Interviewer: The target is the HTH araC/xylS-type domain of MtrA, an HTH-type transcriptional regulator from Neisseria gonorrhoeae.

Target sequence: KRLGHLIQKVIDKPEDEWNIDKMVAAANMSRAQLMRRFKSQVGLSPHAFVNHIRLQKGALLLKKTPDSVLEVALSVGFQSETHFGKAFKRQYHVSPGQYRKE

Starting antibody Fv, numbered sequentially along each chain: VH: QVQLVQSGAEVKKPGASVKVSCKAFGYIFIIFAIHWVRQAPGQGLEWVGWILTYFGDTRYAQKFQGRVTMTRDTSISTAYMELSRLRSDDTAVYYCARPYHPGSFYFSSWGQGTMVTVSS VL: DIQMTQSPSSVSASVGDRVTIACQASQYVDDNVNWYQQRPGKAPQLLIYKVSNLYSGVPSRFSGSGSGTDFTLTINSLQPEDFATYYCQQLSYRPSTFGGGTKLEIK

Modelled complex:
Amino acid sequence: KRLGHLIQKVIDKPEDEWNIDKMVAAANMSRAQLMRRFKSQVGLSPHAFVNHIRLQKGALLLKKTPDSVLEVALSVGFQSETHFGKAFKRQYHVSPGQYRKE
Amino acid sequence: QVQLVQSGAEVKKPGASVKVSCKAFGYIFIIFAIHWVRQAPGQGLEWVGWILTYFGDTRYAQKFQGRVTMTRDTSISTAYMELSRLRSDDTAVYYCARPYHPGSFYFSSWGQGTMVTVSS
Amino acid sequence: DIQMTQSPSSVSASVGDRVTIACQASQYVDDNVNWYQQRPGKAPQLLIYKVSNLYSGVPSRFSGSGSGTDFTLTINSLQPEDFATYYCQQLSYRPSTFGGGTKLEIK
Repeated sequence: KRLGHLIQKVIDKPEDEWNIDKMVAAANMSRAQLMRRFKSQVGLSPHAFVNHIRLQKGALLLKKTPDSVLEVALSVGFQSETHFGKAFKRQYHVSPGQYRKE
Repeated sequence: QVQLVQSGAEVKKPGASVKVSCKAFGYIFIIFAIHWVRQAPGQGLEWVGWILTYFGDTRYAQKFQGRVTMTRDTSISTAYMELSRLRSDDTAVYYCARPYHPGSFYFSSWGQGTMVTVSS
Repeated sequence: DIQMTQSPSSVSASVGDRVTIACQASQYVDDNVNWYQQRPGKAPQLLIYKVSNLYSGVPSRFSGSGSGTDFTLTINSLQPEDFATYYCQQLSYRPSTFGGGTKLEIK
């Protein structure tokens, strides 16, 4: 299966547990091949891509729901509010709380 | 190869609206945001806003809030920017741009630009 | 909003010259500065991202440096195709803002 199949699965359910073995199986590639293809075609490692999509979904949920930042973080697949908040600010240049208020 | 192709030039009167399209080729549309940047004649670049293409979330620069709407149609890999209540100082070339990495602000690919002229 | 002040606003130079363009932020922007080239009638093109990283296909005669509030773009051994307007961009603070541009003209 192609890299596009894996990408589509991650985008559909970013909150799922996306360990390297699951991603390799979904892409039908070796680990080395997956890492190389992701960097060349997406510009991110597979794990960085998963986190990017999780943050995109988190941004939507912050705007569209009254859920706490912790609830949003967990629902999109982050293990803690702190990791979500740091990654979110790196990607969007504001905290999750500030993003919600704007 | 990544390519963004925009709709053609528009001439509008003050008070009207304009909708510019940006069709994406050569990449997976839903994993990259689309940004809109404008450039008034003889002037520099001004960020208008962005859309997260899969989930549709948008953010606009405050100066455009309430007058701009960004949308997309994922089935045809196309983003749109609509600007309403046009004024003469909205005359500019409007560019769509895609970031280098899915969430970055490093605009590696740009559309050819759409000239919007607002004159009475 | 963060103001990005470019200097000079224009510069005349000859093929083969070394040219340096400065960009100063109104407050600390860390290493979140990019550079774009815009030829007349064309869309901007990414040259350098995160201060000093050359974008794919950009010739090695282009380099970027700086930190904090002061950043530079350097073109070593200017070529005919380098005559264009150059913009810096910060993305540490919202909204992301661009410098006013530096027009590089042939002498």

Designer: Every structure and binding outcome here is a prediction from a modeled interface, not a measurement.

Interviewer: What do light-chain D30Y and Y93L do together?

Designer: The mutant ranks about level with the starting design, which remains the template. L93 packs against target Y92, V94 and Y99, where the tyrosine had no steady contact, but contacts elsewhere both come and go. Neither residue at light-chain 30 holds onto the target.

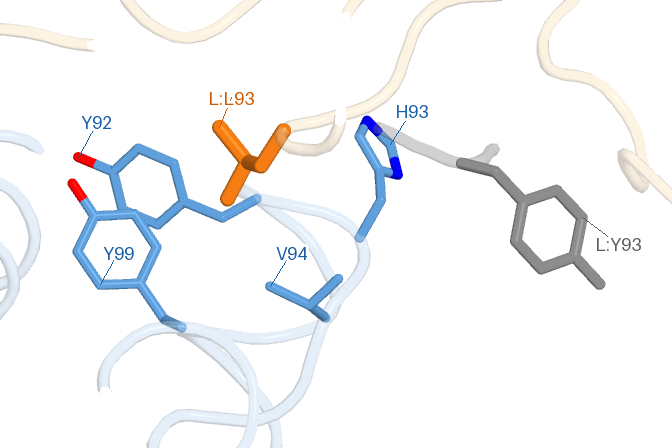
Light-chain Y93L, old binder overlaid on the new pose, with the old side chain gray, the new orange, and target Y92, H93, V94 and Y99 blue. Only one of the repeated predictions is pictured each time, with dashes for its possible hydrogen bonds; some don't hold up in repeat predictions, and the text doesn't count them.

Interviewer: And light-chain Y93L alone?

Designer: It scores below the template, with no reliable pose to interpret. The comparison suggests that D30Y offsets the leucine's cost in the paired mutant.

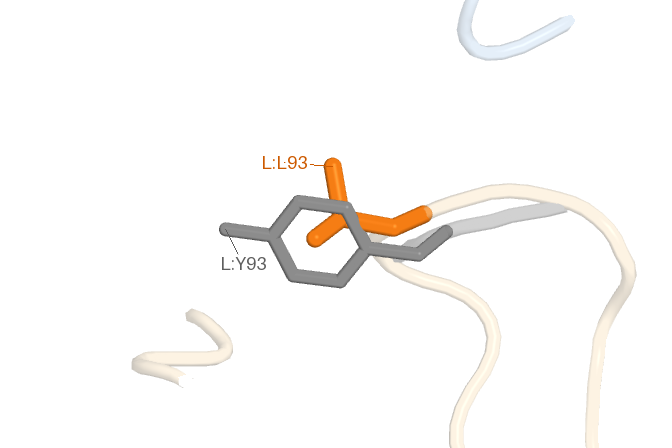
Light-chain Y93L, with no target residue close enough to draw.

Interviewer: What about heavy-chain I30L with G103E?

Designer: That ranks worse. In the template, I30 rests on target I11 and G103 grazes target H52 and Q91. The mutant's placement is uncertain, and neither substitution can be singled out.

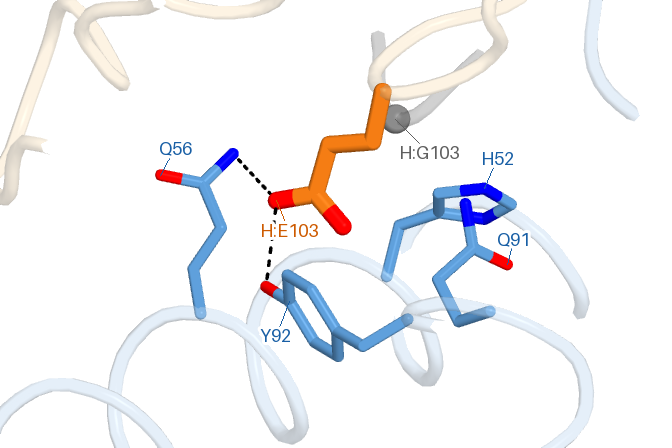
Heavy-chain G103E with target H52, Q56, Q91 and Y92.

Interviewer: How does light-chain L91H fare?

Designer: It scores below the template. The leucine packs against target H93 and hydrogen-bonds to it through the backbone. A polar ring may suit that spot less well, but there is no dependable pose to check.

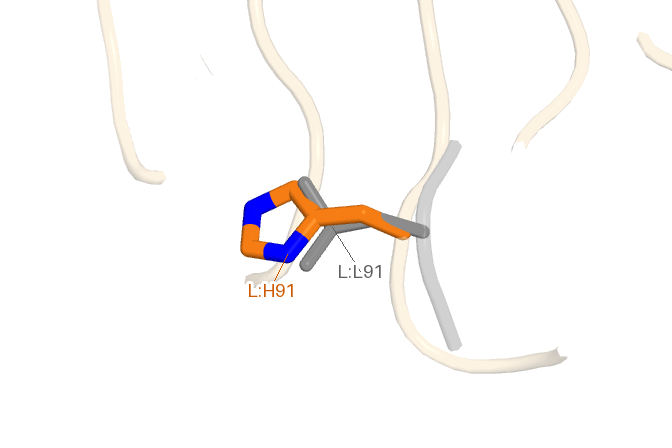
Light-chain L91H, with the old binder overlaid on the new pose.

Interviewer: And heavy-chain G103T?

Designer: It ranks slightly worse, again without a trustworthy pose. Both mutants replacing this glycine lose ground, so room beside target H52 and Q91 may be limited.

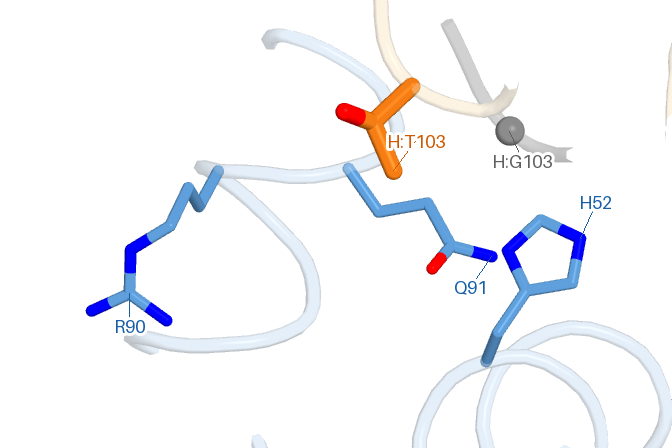
Heavy-chain G103T with target H52, R90 and Q91.

Interviewer: What happens with heavy-chain P102L and light-chain P95S?

Designer: The pair ranks better and becomes the template. L102 keeps the proline's contacts with target L44 and H52 and also reaches V42, plausibly covering more of a hydrophobic patch. Light-chain 95 has no steady contact either way, though an indirect contribution remains possible.

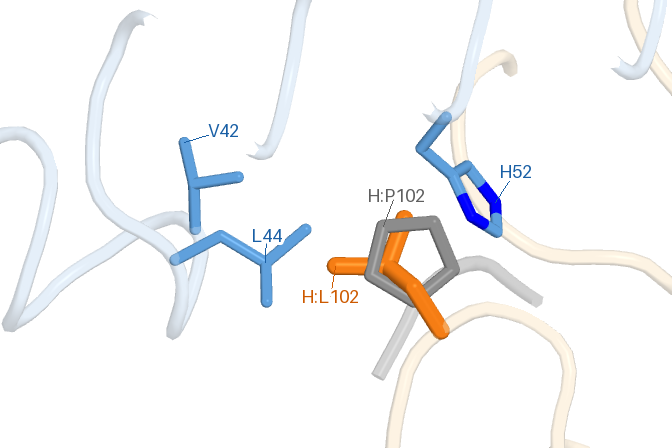
Heavy-chain P102L with target V42, L44 and H52.

Interviewer: What about heavy-chain Y54A?

Designer: It scores above the template and is kept. Alanine gives up a hydrogen bond to target D12 but still touches I11. Heavy-chain I28 now reaches target L3, and heavy-chain I30 reaches target I7 and Q8, so removing the ring may let the neighboring loop settle against that helix.

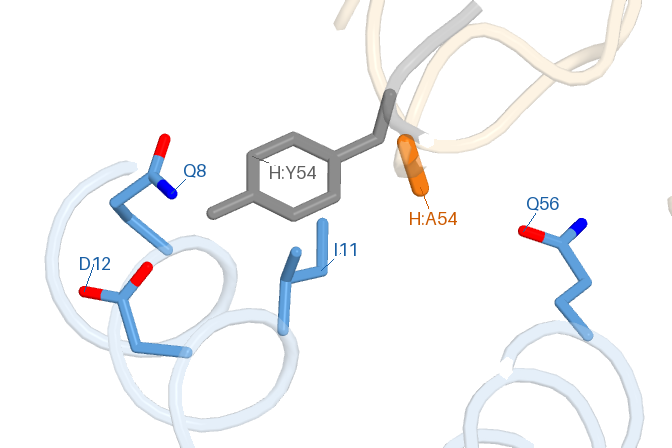
Heavy-chain Y54A with target Q8, I11, D12 and Q56.

Interviewer: And heavy-chain F105P?

Designer: This ranks better and carries forward. Neither residue steadily touches the target here, so direct contacts don't explain it. Proline restricts the backbone and may favor a useful loop shape.

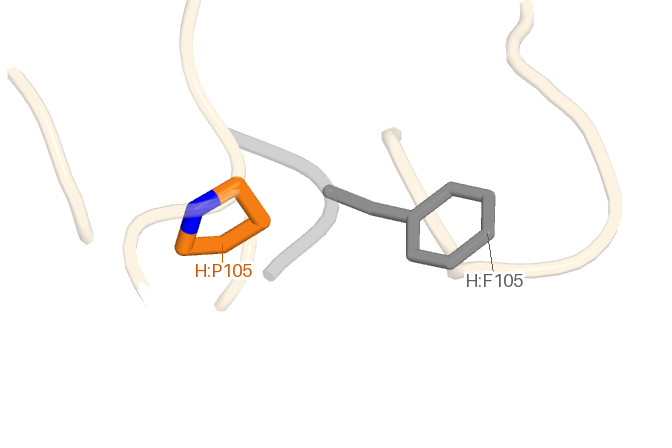
Heavy-chain F105P, with no target residue close enough to draw.

Interviewer: How does heavy-chain L102G fare?

Designer: It ranks far worse. The leucine lies against target V42, L44, F49 and H52, with a hydrogen bond between its backbone and that of V42. Glycine only brushes H52, and the pose shifts, suggesting that the leucine anchors the binder.

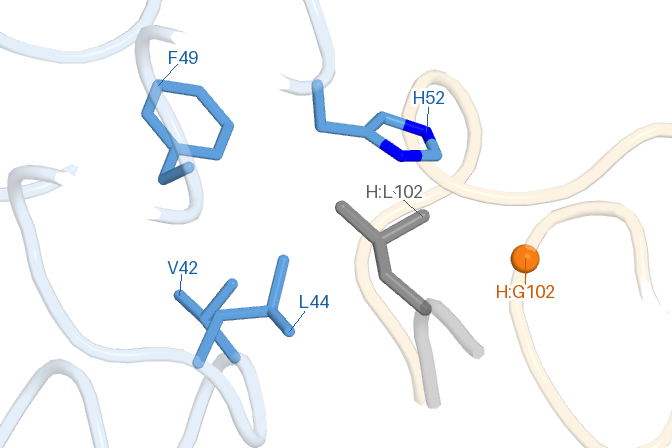
Heavy-chain L102G with target V42, L44, F49 and H52.

Interviewer: What does heavy-chain I28S do?

Designer: It scores about the same, so the template stays. Isoleucine packs against target L3, G4 and I7, while serine merely skims the latter two. That packing seems dispensable, or new contacts elsewhere compensate.

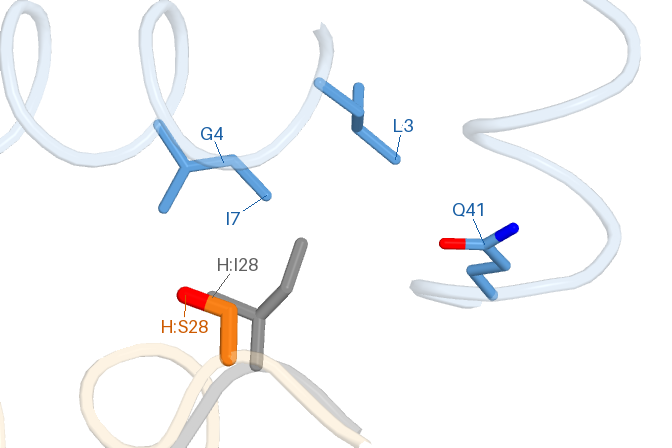
Heavy-chain I28S with target L3, G4 and I7.

Interviewer: And heavy-chain L102H?

Designer: It scores far below the template. Histidine hydrogen-bonds to the backbone of target V42 and touches G43 and L44, but loses the leucine's packing against V42, F49 and H52 as the binder shifts. This largely hydrophobic patch probably prefers a nonpolar side chain.

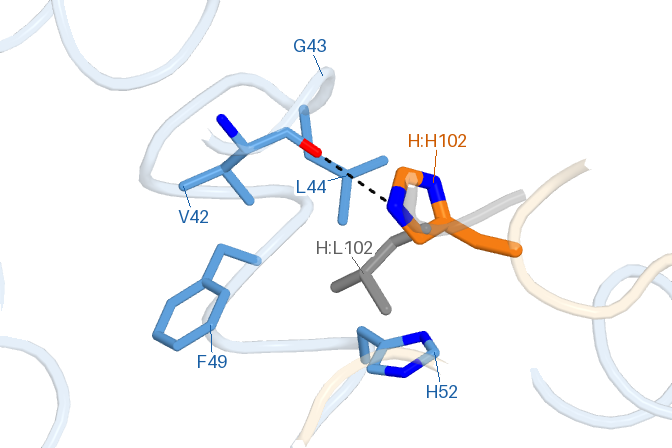
Heavy-chain L102H with target V42, G43, L44, F49 and H52.

Interviewer: What about heavy-chain H101Q with light-chain Y93G?

Designer: The mutant ranks worse. Glutamine loses the histidine's hydrogen bond to the backbone of target S40 and its packing against V42 and G43. Glycine only grazes target Y92 and H93, where the tyrosine rested on Q91 and Y92. Either loss could matter.

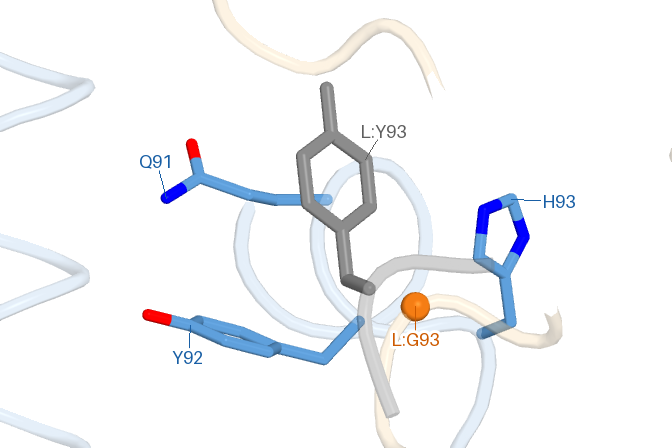
Light-chain Y93G with target Q91, Y92 and H93.

Interviewer: And heavy-chain L52I with light-chain D30Y?

Designer: Together they score above the template, and both are kept. I52 touches target Q56 just as the leucine did. Y30 packs against target H93, which the aspartate hardly reached. That contact between rings is a plausible reason, though this mutant doesn't isolate it.

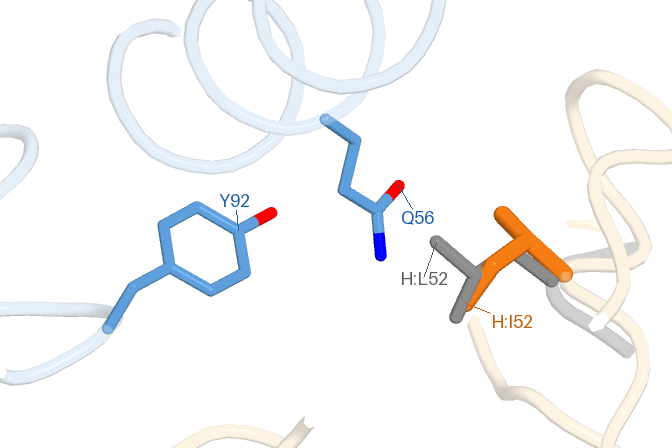
Heavy-chain L52I with target Q56 and Y92.

Interviewer: What happens with heavy-chain I30H and L102H?

Designer: They rank worse. H30 stays on target I11 but trades packing against I7 and Q8 for a hydrogen bond to Q8. H102 keeps the leucine's contacts this time, so any cost there may come from burying a polar ring.

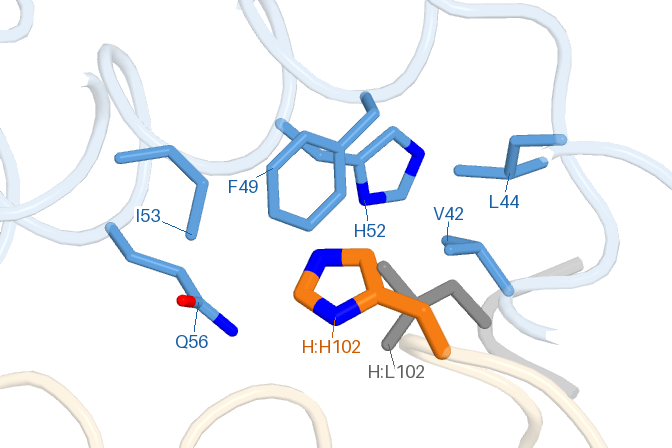
Heavy-chain L102H with target V42, L44, F49 and H52.

Interviewer: How does light-chain Y93P fare?

Designer: It ranks about level and isn't kept. Proline retains target Y92 and picks up Q91 and H93, while losing V94, Y99 and a hydrogen bond to E102. The exchange appears roughly even.

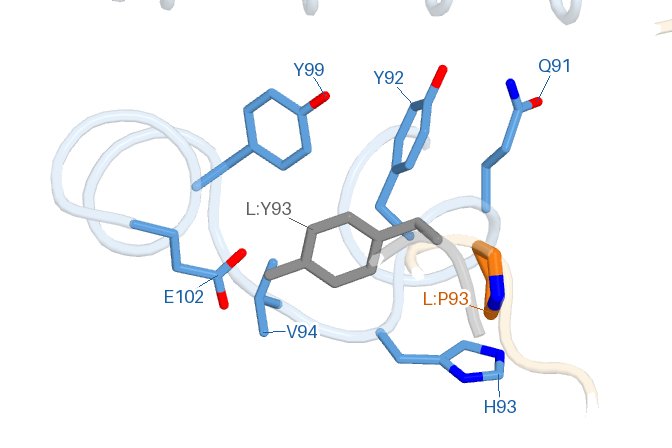
Light-chain Y93P with target Q91, Y92, H93, V94, Y99 and E102.

Interviewer: What about heavy-chain I30L with light-chain N32L?

Designer: This mutant ranks better and becomes the template. L30 keeps target I11 but loses I7 and Q8, and L32 just brushes target H93, where asparagine had no steady contact. The gain may be indirect: heavy-chain R59 forms a salt bridge with target E102, and light-chain R94 settles against target Y92 and V94.

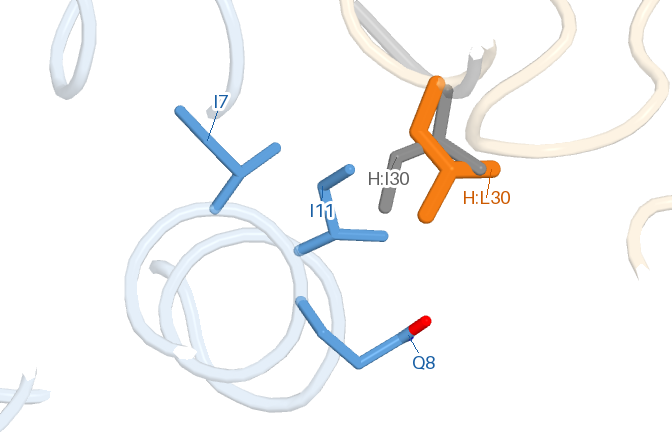
Heavy-chain I30L with target I7, Q8 and I11.

Interviewer: And heavy-chain R59L?

Designer: It scores below the template. Leucine loses the salt bridge to target E102 and finds no steady contact of its own, which suggests that positive charge is useful here.

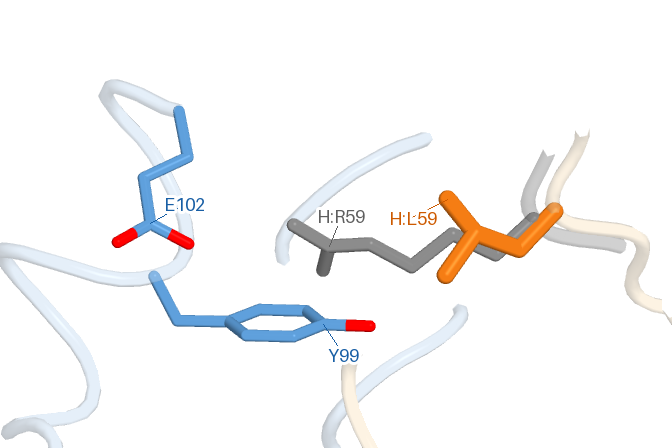
Heavy-chain R59L with target Y99 and E102.

Interviewer: What do heavy-chain H101G and light-chain Y93G do?

Designer: They score about even with the template, which stays. G101 loses the hydrogen bond to target S40 and barely reaches V42, while G93 gives up firm packing against target H52, Q91 and Y92. Gains elsewhere may compensate. Neither large side chain looks essential, so lost contacts at these positions probably don't fully explain the earlier H101Q and Y93G result.

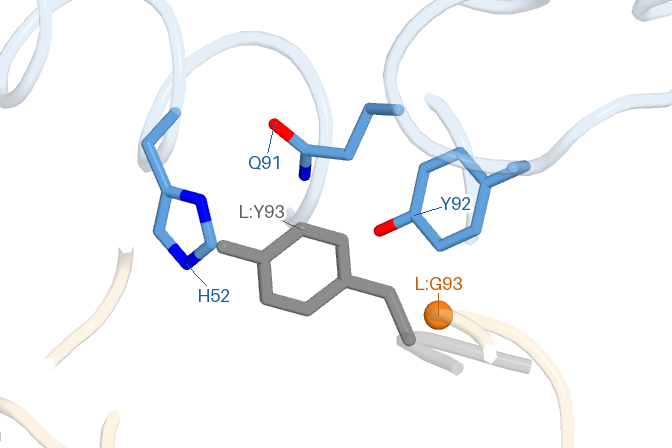
Light-chain Y93G with target H52, Q91 and Y92.

Interviewer: And heavy-chain F55Q with D57E?

Designer: That ranks far worse. The phenylalanine packs against target I11, I53, Q56 and K57, whereas glutamine makes only glancing contacts. E57 preserves the aspartate's contact with target L60 and salt bridge to K63, and adds a hydrogen bond to Y99. Losing the ring is the likelier cause, though the substitutions aren't separated.

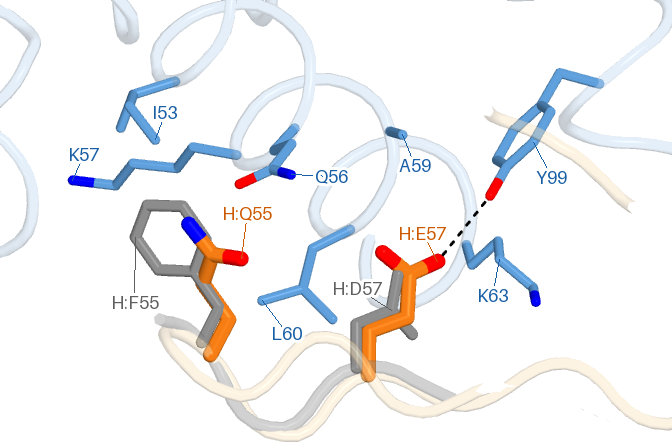
Heavy-chain F55Q and D57E with target I53, Q56, K57, L60, K63 and Y99.

Interviewer: Which design is best overall?

Designer: The template carrying heavy-chain I30L, L52I, Y54A, P102L and F105P, with light-chain D30Y, N32L and P95S. It ranks far better than the start, and its interface is predicted with confidence.

Its sequence: VH: QVQLVQSGAEVKKPGASVKVSCKAFGYIFLIFAIHWVRQAPGQGLEWVGWIITAFGDTRYAQKFQGRVTMTRDTSISTAYMELSRLRSDDTAVYYCARPYHLGSPYFSSWGQGTMVTVSS VL: DIQMTQSPSSVSASVGDRVTIACQASQYVYDLVNWYQQRPGKAPQLLIYKVSNLYSGVPSRFSGSGSGTDFTLTINSLQPEDFATYYCQQLSYRSSTFGGGTKLEIK

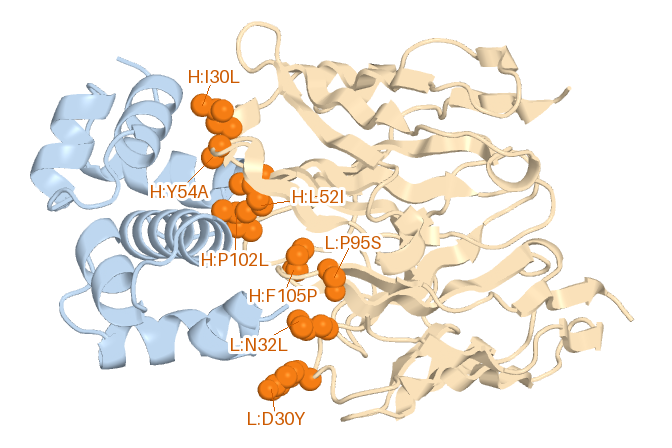
The whole final complex, with the target pale blue, the binder pale orange and side chains that differ from the start as orange spheres.

Interviewer: What does this target want from a binder?

Designer: The predictions most clearly favor a sizable nonpolar side chain, leucine, at heavy-chain 102, against target V42, L44, F49 and H52. They also favor a small residue at heavy-chain 54 beside target I11, proline at heavy-chain 105, and probably an aromatic ring at heavy-chain 55 against target I53, Q56 and K57.

Around that packing, they favor complementary charges, especially heavy-chain R59 opposite target E102. The modeled interface also pairs light-chain R94 with that glutamate and heavy-chain D57 with target K63. Tyrosine at light-chain 30, against target H93, looks helpful, though the evidence comes from paired substitutions.

Heavy-chain 28 and 101 and light-chain 93 tolerate some smaller residues, depending on context. The predictions argue against glycine or histidine at heavy-chain 102, histidine at light-chain 91, leucine at heavy-chain 59 and, less certainly, a polar replacement for heavy-chain F55 or added bulk at heavy-chain G103.